# Mutating a minibinder against a VapC toxin

A tyrosine on one of the target's helices offers its aromatic ring to a binding site that also includes serines, leucines and charged side chains. The target is a VapC family toxin from a type II toxin-antitoxin system of a Rhodospirillaceae bacterium. All structures and binding outcomes here are computed predictions, and none comes from an assay.

Target sequence: MTFIIDASVALKWYVEEEDSETARKLLQDTSRLEAPDLIIPEVTNFVWKKWRQHEFTQVQAESTVSSIMRLFETIHSSKTLSGHALNLSLTLDHPAYDCFYLACAEIRGAILVTADMKFHDKVKSSQFGDIVSSLDDLL

Starting binder, 82 residues: MISEELKEIVEYIEEFEKEFFKNETGYHFGYVILGALKRARRRAEEEGDEESVEEIEEYEERMKDLMEEAKKYLESKKEEKK

Predicted complex (target, then binder):
């Protein structure tokens, strides 16, 4: 099974917060994980915030950014996704950044796993409801 | 290509030993390392690279032992705080 992972799920792997244990189950099996390359700047900004708040050391921040790349079978270029992401953004009336993740799932024939429940619920109620999942639904 | 990936993951294991397992924030990095090892092993299996599969399996066991050790350490620290 191939899953598209957004930042809301991947970041739970590195910290203890709500549903982190469930998110880590994706790491325990050998499911193929993929993401659009937008996940890279999102993770980078997250670790900078954690460092600024004194929650991460510089080494932890650097290791997080580099190690997350080893979990993904494929990281898809925004260049290849942008046309589909725009179409989804217009159809759903939703900001484009989230729609890059959904576009990736649609093109790959995969399921997007997200912890952003506002986005999840909006997509679930649309014609694209079959390609989105929450962490709770994966169990 | 497996050898370069595995070399990178081994560096993460070494950093975990030095930096991460002594506190709860760093402990969670161990799950990511294990996830990366499992995926590297799957790719080595798909390539028929039995030598790499065996080496990665040894690192998986080492990492599991390190995490168990770190968990016991963190648990004993919580009890001392009482």
């Amino acid at each position: 099974m191939t899953f598209i992972i957004d930042a809301s799920v991947a970041l739970k792997w590195y910290v203890e917060e709500e549903d982190s244990e469930t998110a880590r189950k994706l790491l325990q099996d050998t499911s193929r994980l993929e993401a659009p390359d937008l996940i890279i700047p999102e993770v980078t900004n997250f670790v900078w915030k954690k460092w600024r708040q004194h929650e991460f050391t510089q080494v932890q921040a650097e290791s997080t950014v580099s190690s997350i790349m080893r979990l993904f079978e494929t990281i898809h270029s925004s260049k290849t996704l942008s046309g589909h992401a725009l179409n989804l953004s217009l159809t759903l009336d939703h900001p484009a950044y989230d729609c890059f993740y959904l576009a990736c799932a649609e093109i790959r024939g995969a399921i997007l796993v997200t912890a952003d429940m506002k986005f999840h619920d909006k997509v679930k109620s649309s014609q694209f409801g079959d390609i989105v999942s929450s962490l709770d639904d994966l169990l | 290509m497996i050898s370069e990936e595995l070399k990178e993951i081994v560096e993460y294991i070494e950093e975990f030993e030095k930096e991460f397992f002594k506190n709860e924030t760093g402990y969670h990095f161990g799950y990511v390392i294990l996830g990366a090892l499992k995926r590297a092993r799957r790719r080595a299996e798909e390539e028929g690279d039995e030598e790499s599969v065996e080496e990665i399996e040894e690192y998986e066991e080492r990492m599991k032992d390190l995490m168990e050790e770190a968990k016991k350490y963190l648990e004993s620290k919580k009890e001392e705080k009482k």

That tyrosine is the target's Y14. Mutations always belong to the binder, and each trial is made on and compared with the current lead, initially the starting design.

## Trial 1: E8D+Y12H+R39E

Q: How does E8D+Y12H+R39E fare?

A: Predicted binding is weaker. In binder helix 2, R39 hydrogen-bonds to the backbone of target L26, L27 and S31. Glutamate cannot donate those bonds and lies against target F72 and E73 instead, a plausible cost. In helix 1, D8 keeps the salt bridge to target R70, while H12 keeps one of two bonds to target S66.

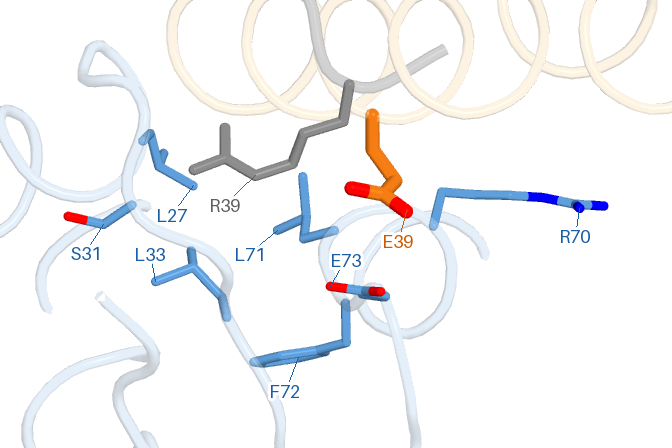
R39E near target L27, S31 and E73, with the old side chain gray, the new one orange and target residues blue. In every panel, a dashed line is a polar contact in that particular model; only those that persist from model to model count as bonds in the text.

## Trial 2: H28R+V32A+R42F

Q: What comes of H28R+V32A+R42F, all in helix 2?

A: The variant scores below the current lead. R28 forms a salt bridge with target E16 but approaches the like-charged target R24. A32 no longer reaches target L71, and F42 gives up arginine's salt bridge to target E73. The binder's E46 also loses its pairing with target R32, so disturbed charge pairs may contribute.

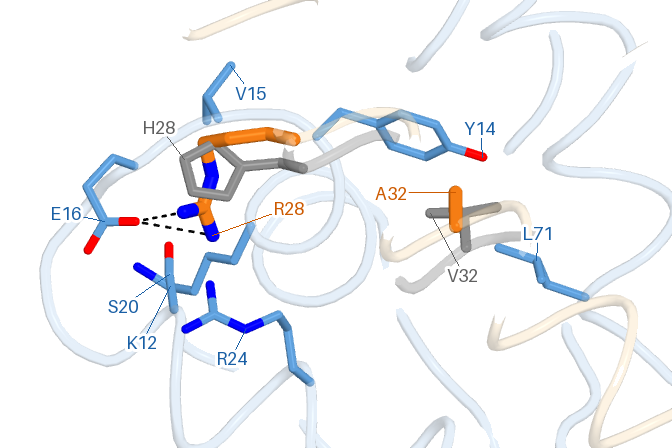
H28R and V32A with target Y14, E16, R24 and L71.

## Trial 3: H28D+K38Q+R39D

Q: What does H28D+K38Q+R39D do?

A: It is far less likely to bind, by the model, and has no reliable placement from which to read contacts. The mutations remove the backbone bonds of binder K38 and R39 and put an acid where H28 bonded to target E16. Lost bonds and repulsion are both possible causes.

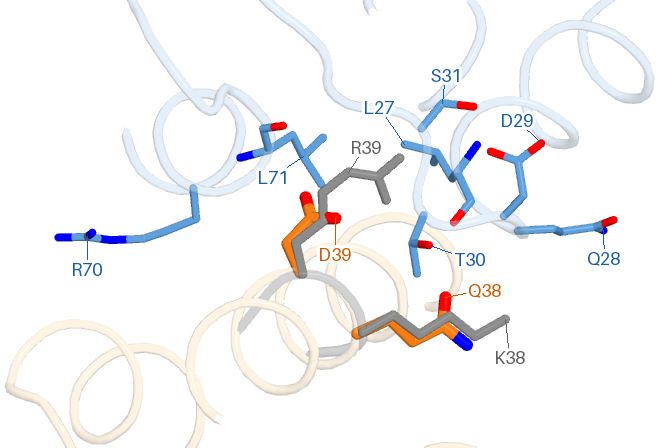
R39D and K38Q laid onto the earlier design's pose, near target L27, Q28 and S31.

## Trial 4: E5R+F20Y+R39F

Q: How does E5R+F20Y+R39F compare?

A: It is a much poorer predicted binder, again with an uncertain position on the target. Phenylalanine cannot replace R39's hydrogen bonds. In helix 1, R5 brings positive charge where E5 touched target R70, and Y20 adds a hydroxyl to a ring that met target V59, Q60 and S63. Their effects cannot be separated.

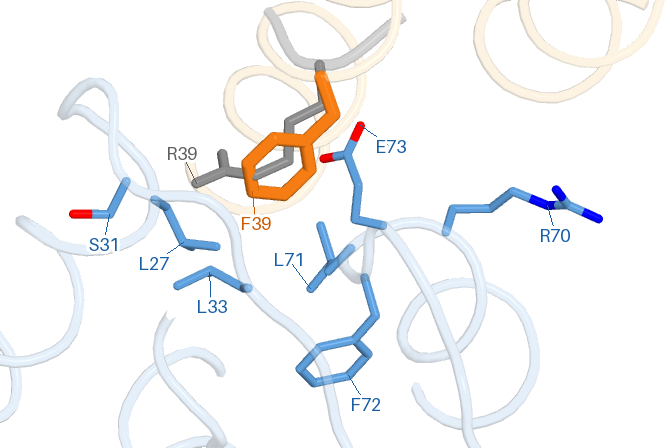
R39F with target L27, S31, L33 and L71.

## Trial 5: E5D+Y31V+V32M

Q: Where does E5D+Y31V+V32M land?

A: It scores below the current lead, although D5 gains a salt bridge to target R70. V31 still touches target R24, with less surface than a ring offers. M32 keeps target Y14 but loses L71, and binder F29 leaves target S67. Poorer packing may outweigh the new charge pair.

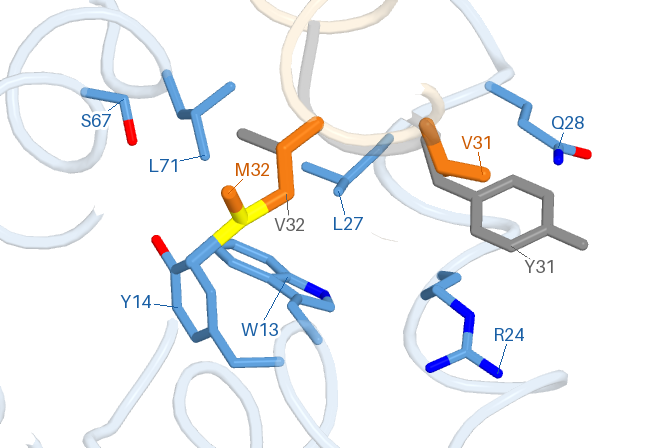
V32M and Y31V with target Y14, R24 and L71.

## Trial 6: Y31I+A36R+E46I

Q: What follows from Y31I+A36R+E46I in helix 2?

A: Predicted binding is weaker. R36 reaches target L71, which alanine only grazes, and I31 stays against target R24. However, I46 drops the salt bridge to target R32, and binder Y12 loses its bonds to target S66. These losses, or the missing ring at 31, could be responsible.

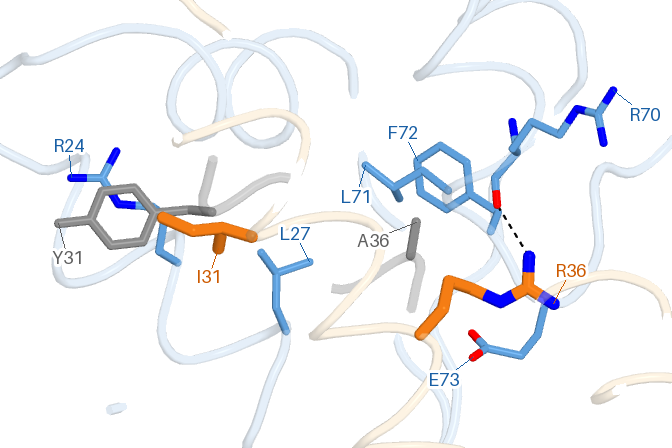
A36R and Y31I with target R24, R70 and L71.

## Trial 7: G26F+H28Y

Q: What is the effect of G26F+H28Y?

A: The variant is more likely to bind, by the model, and becomes the current lead. At the start of helix 2, F26 covers target V59 and Q60, where glycine has almost no contact. Y28 trades a hydrogen bond to target E16 and contact with Y14 for packing against R24. Binder E15 and E19 now meet target V59, though F20 loses contacts. Added buried surface probably helps, but neither mutation is tested alone.

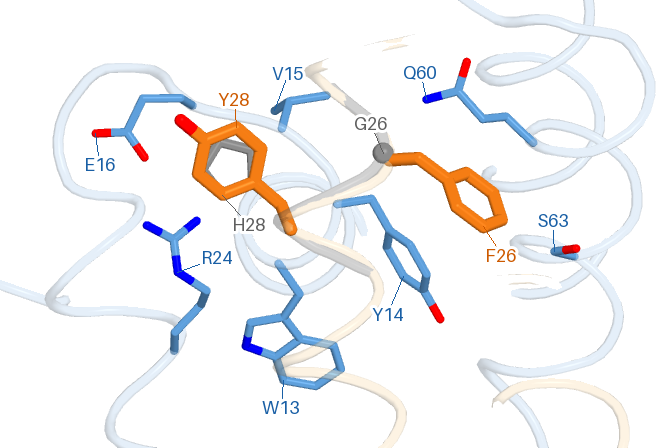
H28Y and G26F with target V15, E16, R24 and Q60.

## Trial 8: Y12K+A36R+K38Q

Q: How does Y12K+A36R+K38Q measure up?

A: Predicted binding is about the same, and the current lead stays. K12 keeps one bond to target S66 but sheds tyrosine's packing and backbone bonds. Q38 nearly lets go of target Q28. R36 rests against target R70 and L71, at the price of neighboring like charges. Gains and losses may cancel.

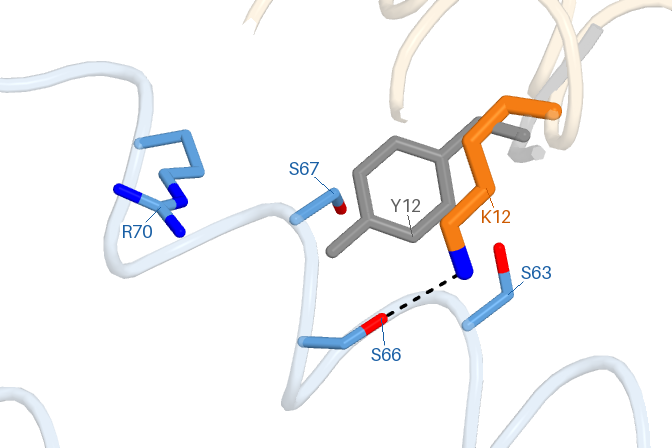
Y12K with target S63, S66, S67 and R70.

## Trial 9: F29L+Y31W

Q: What happens with F29L+Y31W?

A: It is a poorer predicted binder. L29 holds target Y14 and S63 but loses S67, while W31 adds target Q28 to its R24 contact. Binder Y12 loses a backbone bond to target S67. These modest changes do not clearly explain the drop.

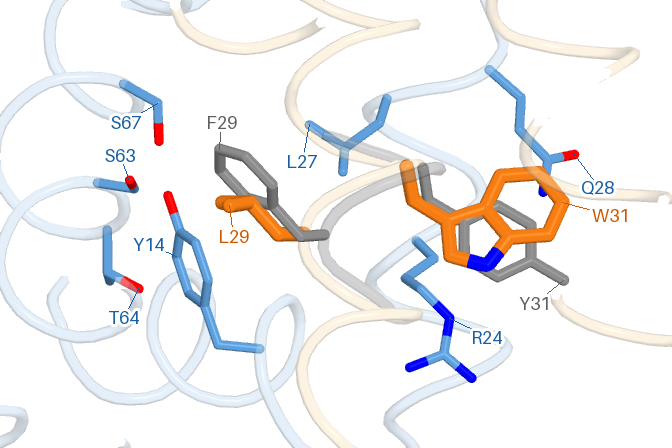
F29L and Y31W with target Y14, R24, Q28 and S63.

## Trial 10: F29Q+A36Q+E46F

Q: How does F29Q+A36Q+E46F perform?

A: It scores below the current lead despite new hydrogen bonds, from Q29 to target Q60 and T64 and from Q36 to target S67 and R70. F46 abandons the salt bridge to target R32. That loss may matter, as may the cost of taking a polar amide out of water to sit beside target Y14.

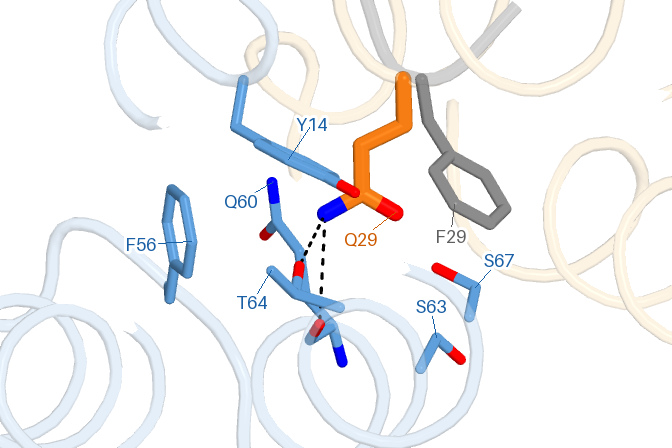
F29Q with target Y14, Q60 and T64.

## Trial 11: E8V+Y28F+F29L

Q: What does the model make of E8V+Y28F+F29L?

A: The variant is less likely to bind, by the model. V8 cannot form a salt bridge with target R70, although binder E5 takes over. F28 gains target Y14 as L29 loses it, and binder Y12 separates from target S66. The rearranged contacts of helix 1 are one possible cause.

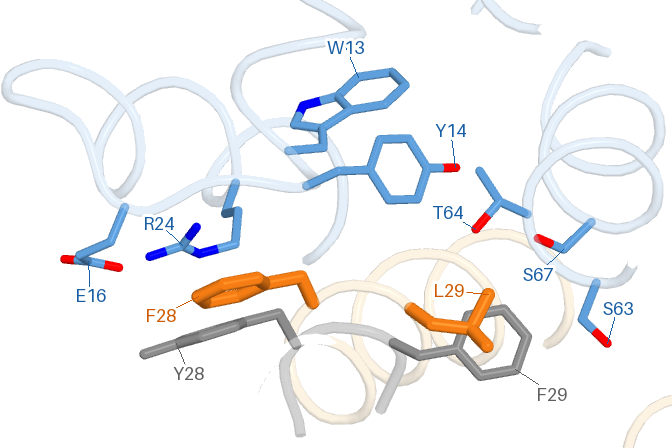
Y28F and F29L with target Y14, E16, R24 and S63.

## Trial 12: E15D+F26L+R39E

Q: What results from E15D+F26L+R39E?

A: Predicted binding is weaker. The shorter D15 loses target V59 and S63, and L26 also loses V59, thinning the cover on that hydrophobic side chain. E39 again moves to target F72 and E73, forfeiting arginine's backbone bonds around target L26 to S31. Both patches probably suffer.

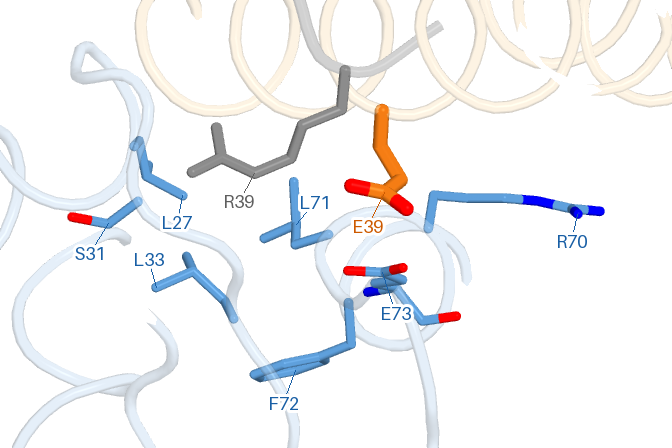
R39E with target L27, S31, F72 and E73.

## Trial 13: N23L+G35K

Q: How does N23L+G35K turn out?

A: It scores far below the current lead. L23, in the loop before helix 2, exchanges a hydrogen bond to target Q60 for contact with V59. K35 forms a salt bridge with target D29 and bonds to the backbone of target L26, D29 and S31, while binder R39 loses its bond to L26. Lysine may be competing for arginine's site, though the contacts alone do not explain so large a fall.

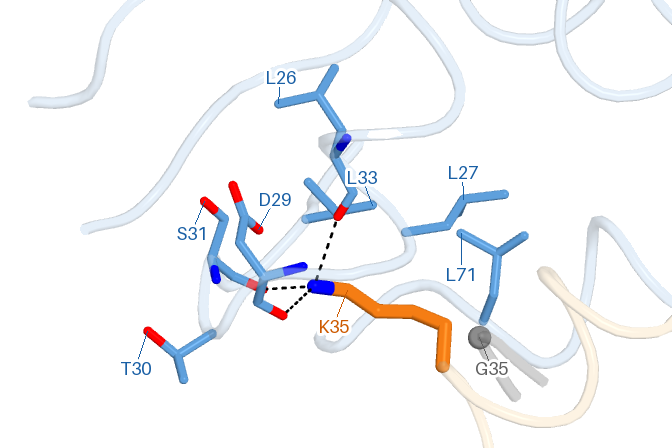
G35K with target L26, D29 and S31.

## Trial 14: Y31F+V32P

Q: What does Y31F+V32P bring?

A: It is a better predicted binder and becomes the current lead. F31 keeps a ring against target R24. P32 retains target W13 and Y14 but loses L71, so that contact appears dispensable. Binder F29 gains target F56 and Q60 and leaves S67. Proline can bend a helix and may reseat this one, but the contacts do not settle the cause.

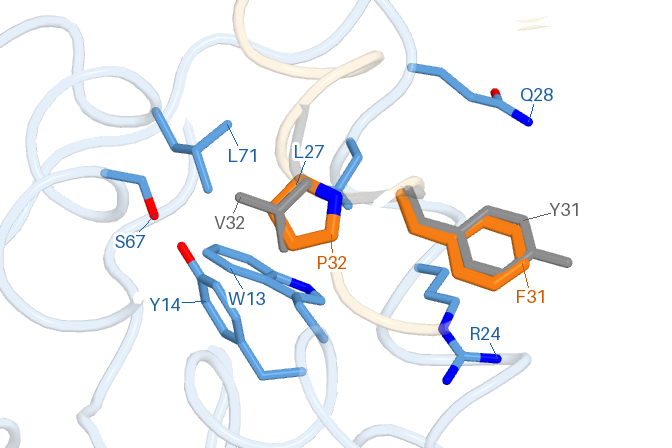
V32P and Y31F with target W13, Y14, R24 and L71.

## Trial 15: F29M+A36K+R43K

Q: What is the verdict on F29M+A36K+R43K?

A: Predicted binding is much weaker. The binder shifts, and M29 lies against target W13, Y14, L27 and L71, away from F56, Q60 and S63. K36 bonds to the backbone of target R70 and F72, while K43 loses the salt bridge to target E73. Binder E8 also parts from target R70. The new position seems to suit the interface less well.

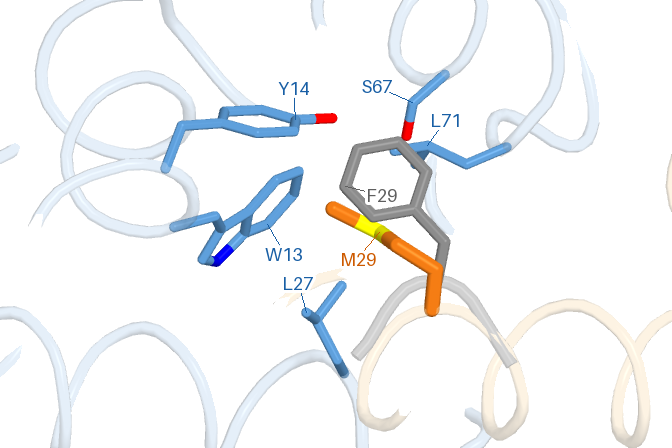
F29M, with the old binder laid onto the new pose, near target W13, Y14, L27 and L71.

## Trial 16: E11K+Y12L+F29L

Q: Where does E11K+Y12L+F29L stand?

A: It scores above the current lead and replaces it. L12 gives up a backbone bond but packs against target S63, S66 and S67. L29 keeps target Y14 and S63, binder N23 and T25 gain bonds to target E55 and Q60, and position 11 has no lasting contact. F29L also appears in two losing trials, so its value may depend on neighbors such as L12 and P32, or the gain may lie elsewhere.

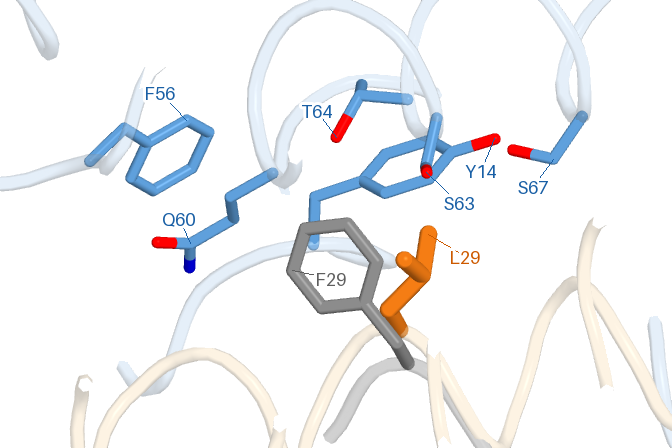
F29L with target Y14, F56, Q60 and S63.

## Trial 17: E15K+E55K+Y73F

Q: What changes with E15K+E55K+Y73F?

A: Predicted binding is stronger, making this the current lead. K15 keeps packing on target V59 but loses glutamate's bond to target S63. Binder positions 55 and 73, in helix 3, have no stable target contact before or after. The contacts do not explain the gain, which could reflect overall charge or the binder's own fold.

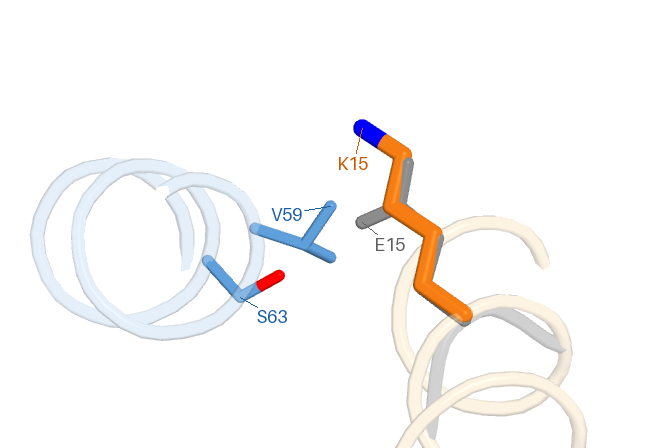
E15K with target V59 and S63.

## What this target wants

The best design carries E11K+Y12L+E15K+G26F+H28Y+F29L+Y31F+V32P+E55K+Y73F. It is a far better predicted binder than the start, with a confidently modelled interface.

Final sequence: MISEELKEIVKLIEKFEKEFFKNETFYYLGFPILGALKRARRRAEEEGDEESVEKIEEYEERMKDLMEEAKKFLESKKEEKK

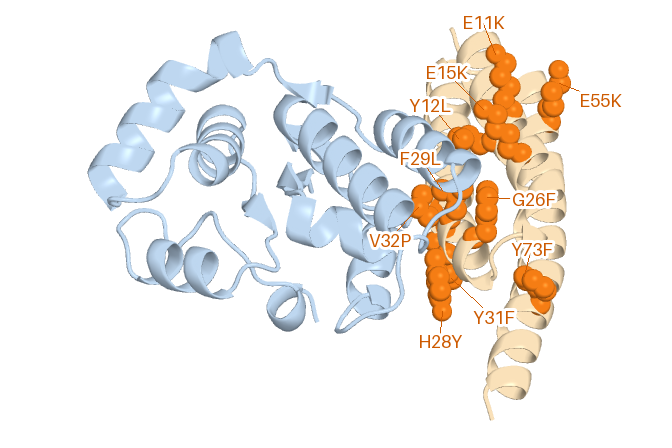
The final complex, with the target pale blue, the binder pale orange and side chains that differ from the start as orange spheres.

Because mutations come in groups, preferences at single positions are inferences. The predictions favor a largely hydrophobic center: binder Y28, L29 and P32 around target Y14, a phenylalanine-sized ring at 31 against target R24, and F26 over target V59 and Q60. Leucine at 12 suits target S63 and S67, a long side chain at 15 reaches target V59, and polar N23 and T25 bond to target Q60.

Further along helix 2, the predictions favor arginine at 39 for its bonds to the target backbone, as every variant replacing it scores lower. They also favor keeping binder R42 and R43 paired with target E73, binder E46 with target R32, and binder E8 near target R70.

They disfavor acidic or aromatic residues at 39, hydrophobic ones at 46, and lysine at 35 combined with leucine at 23. Long side chains at 36 bring no improvement in the combinations tried, and extra hydrogen bonds alone do not ensure stronger predicted binding.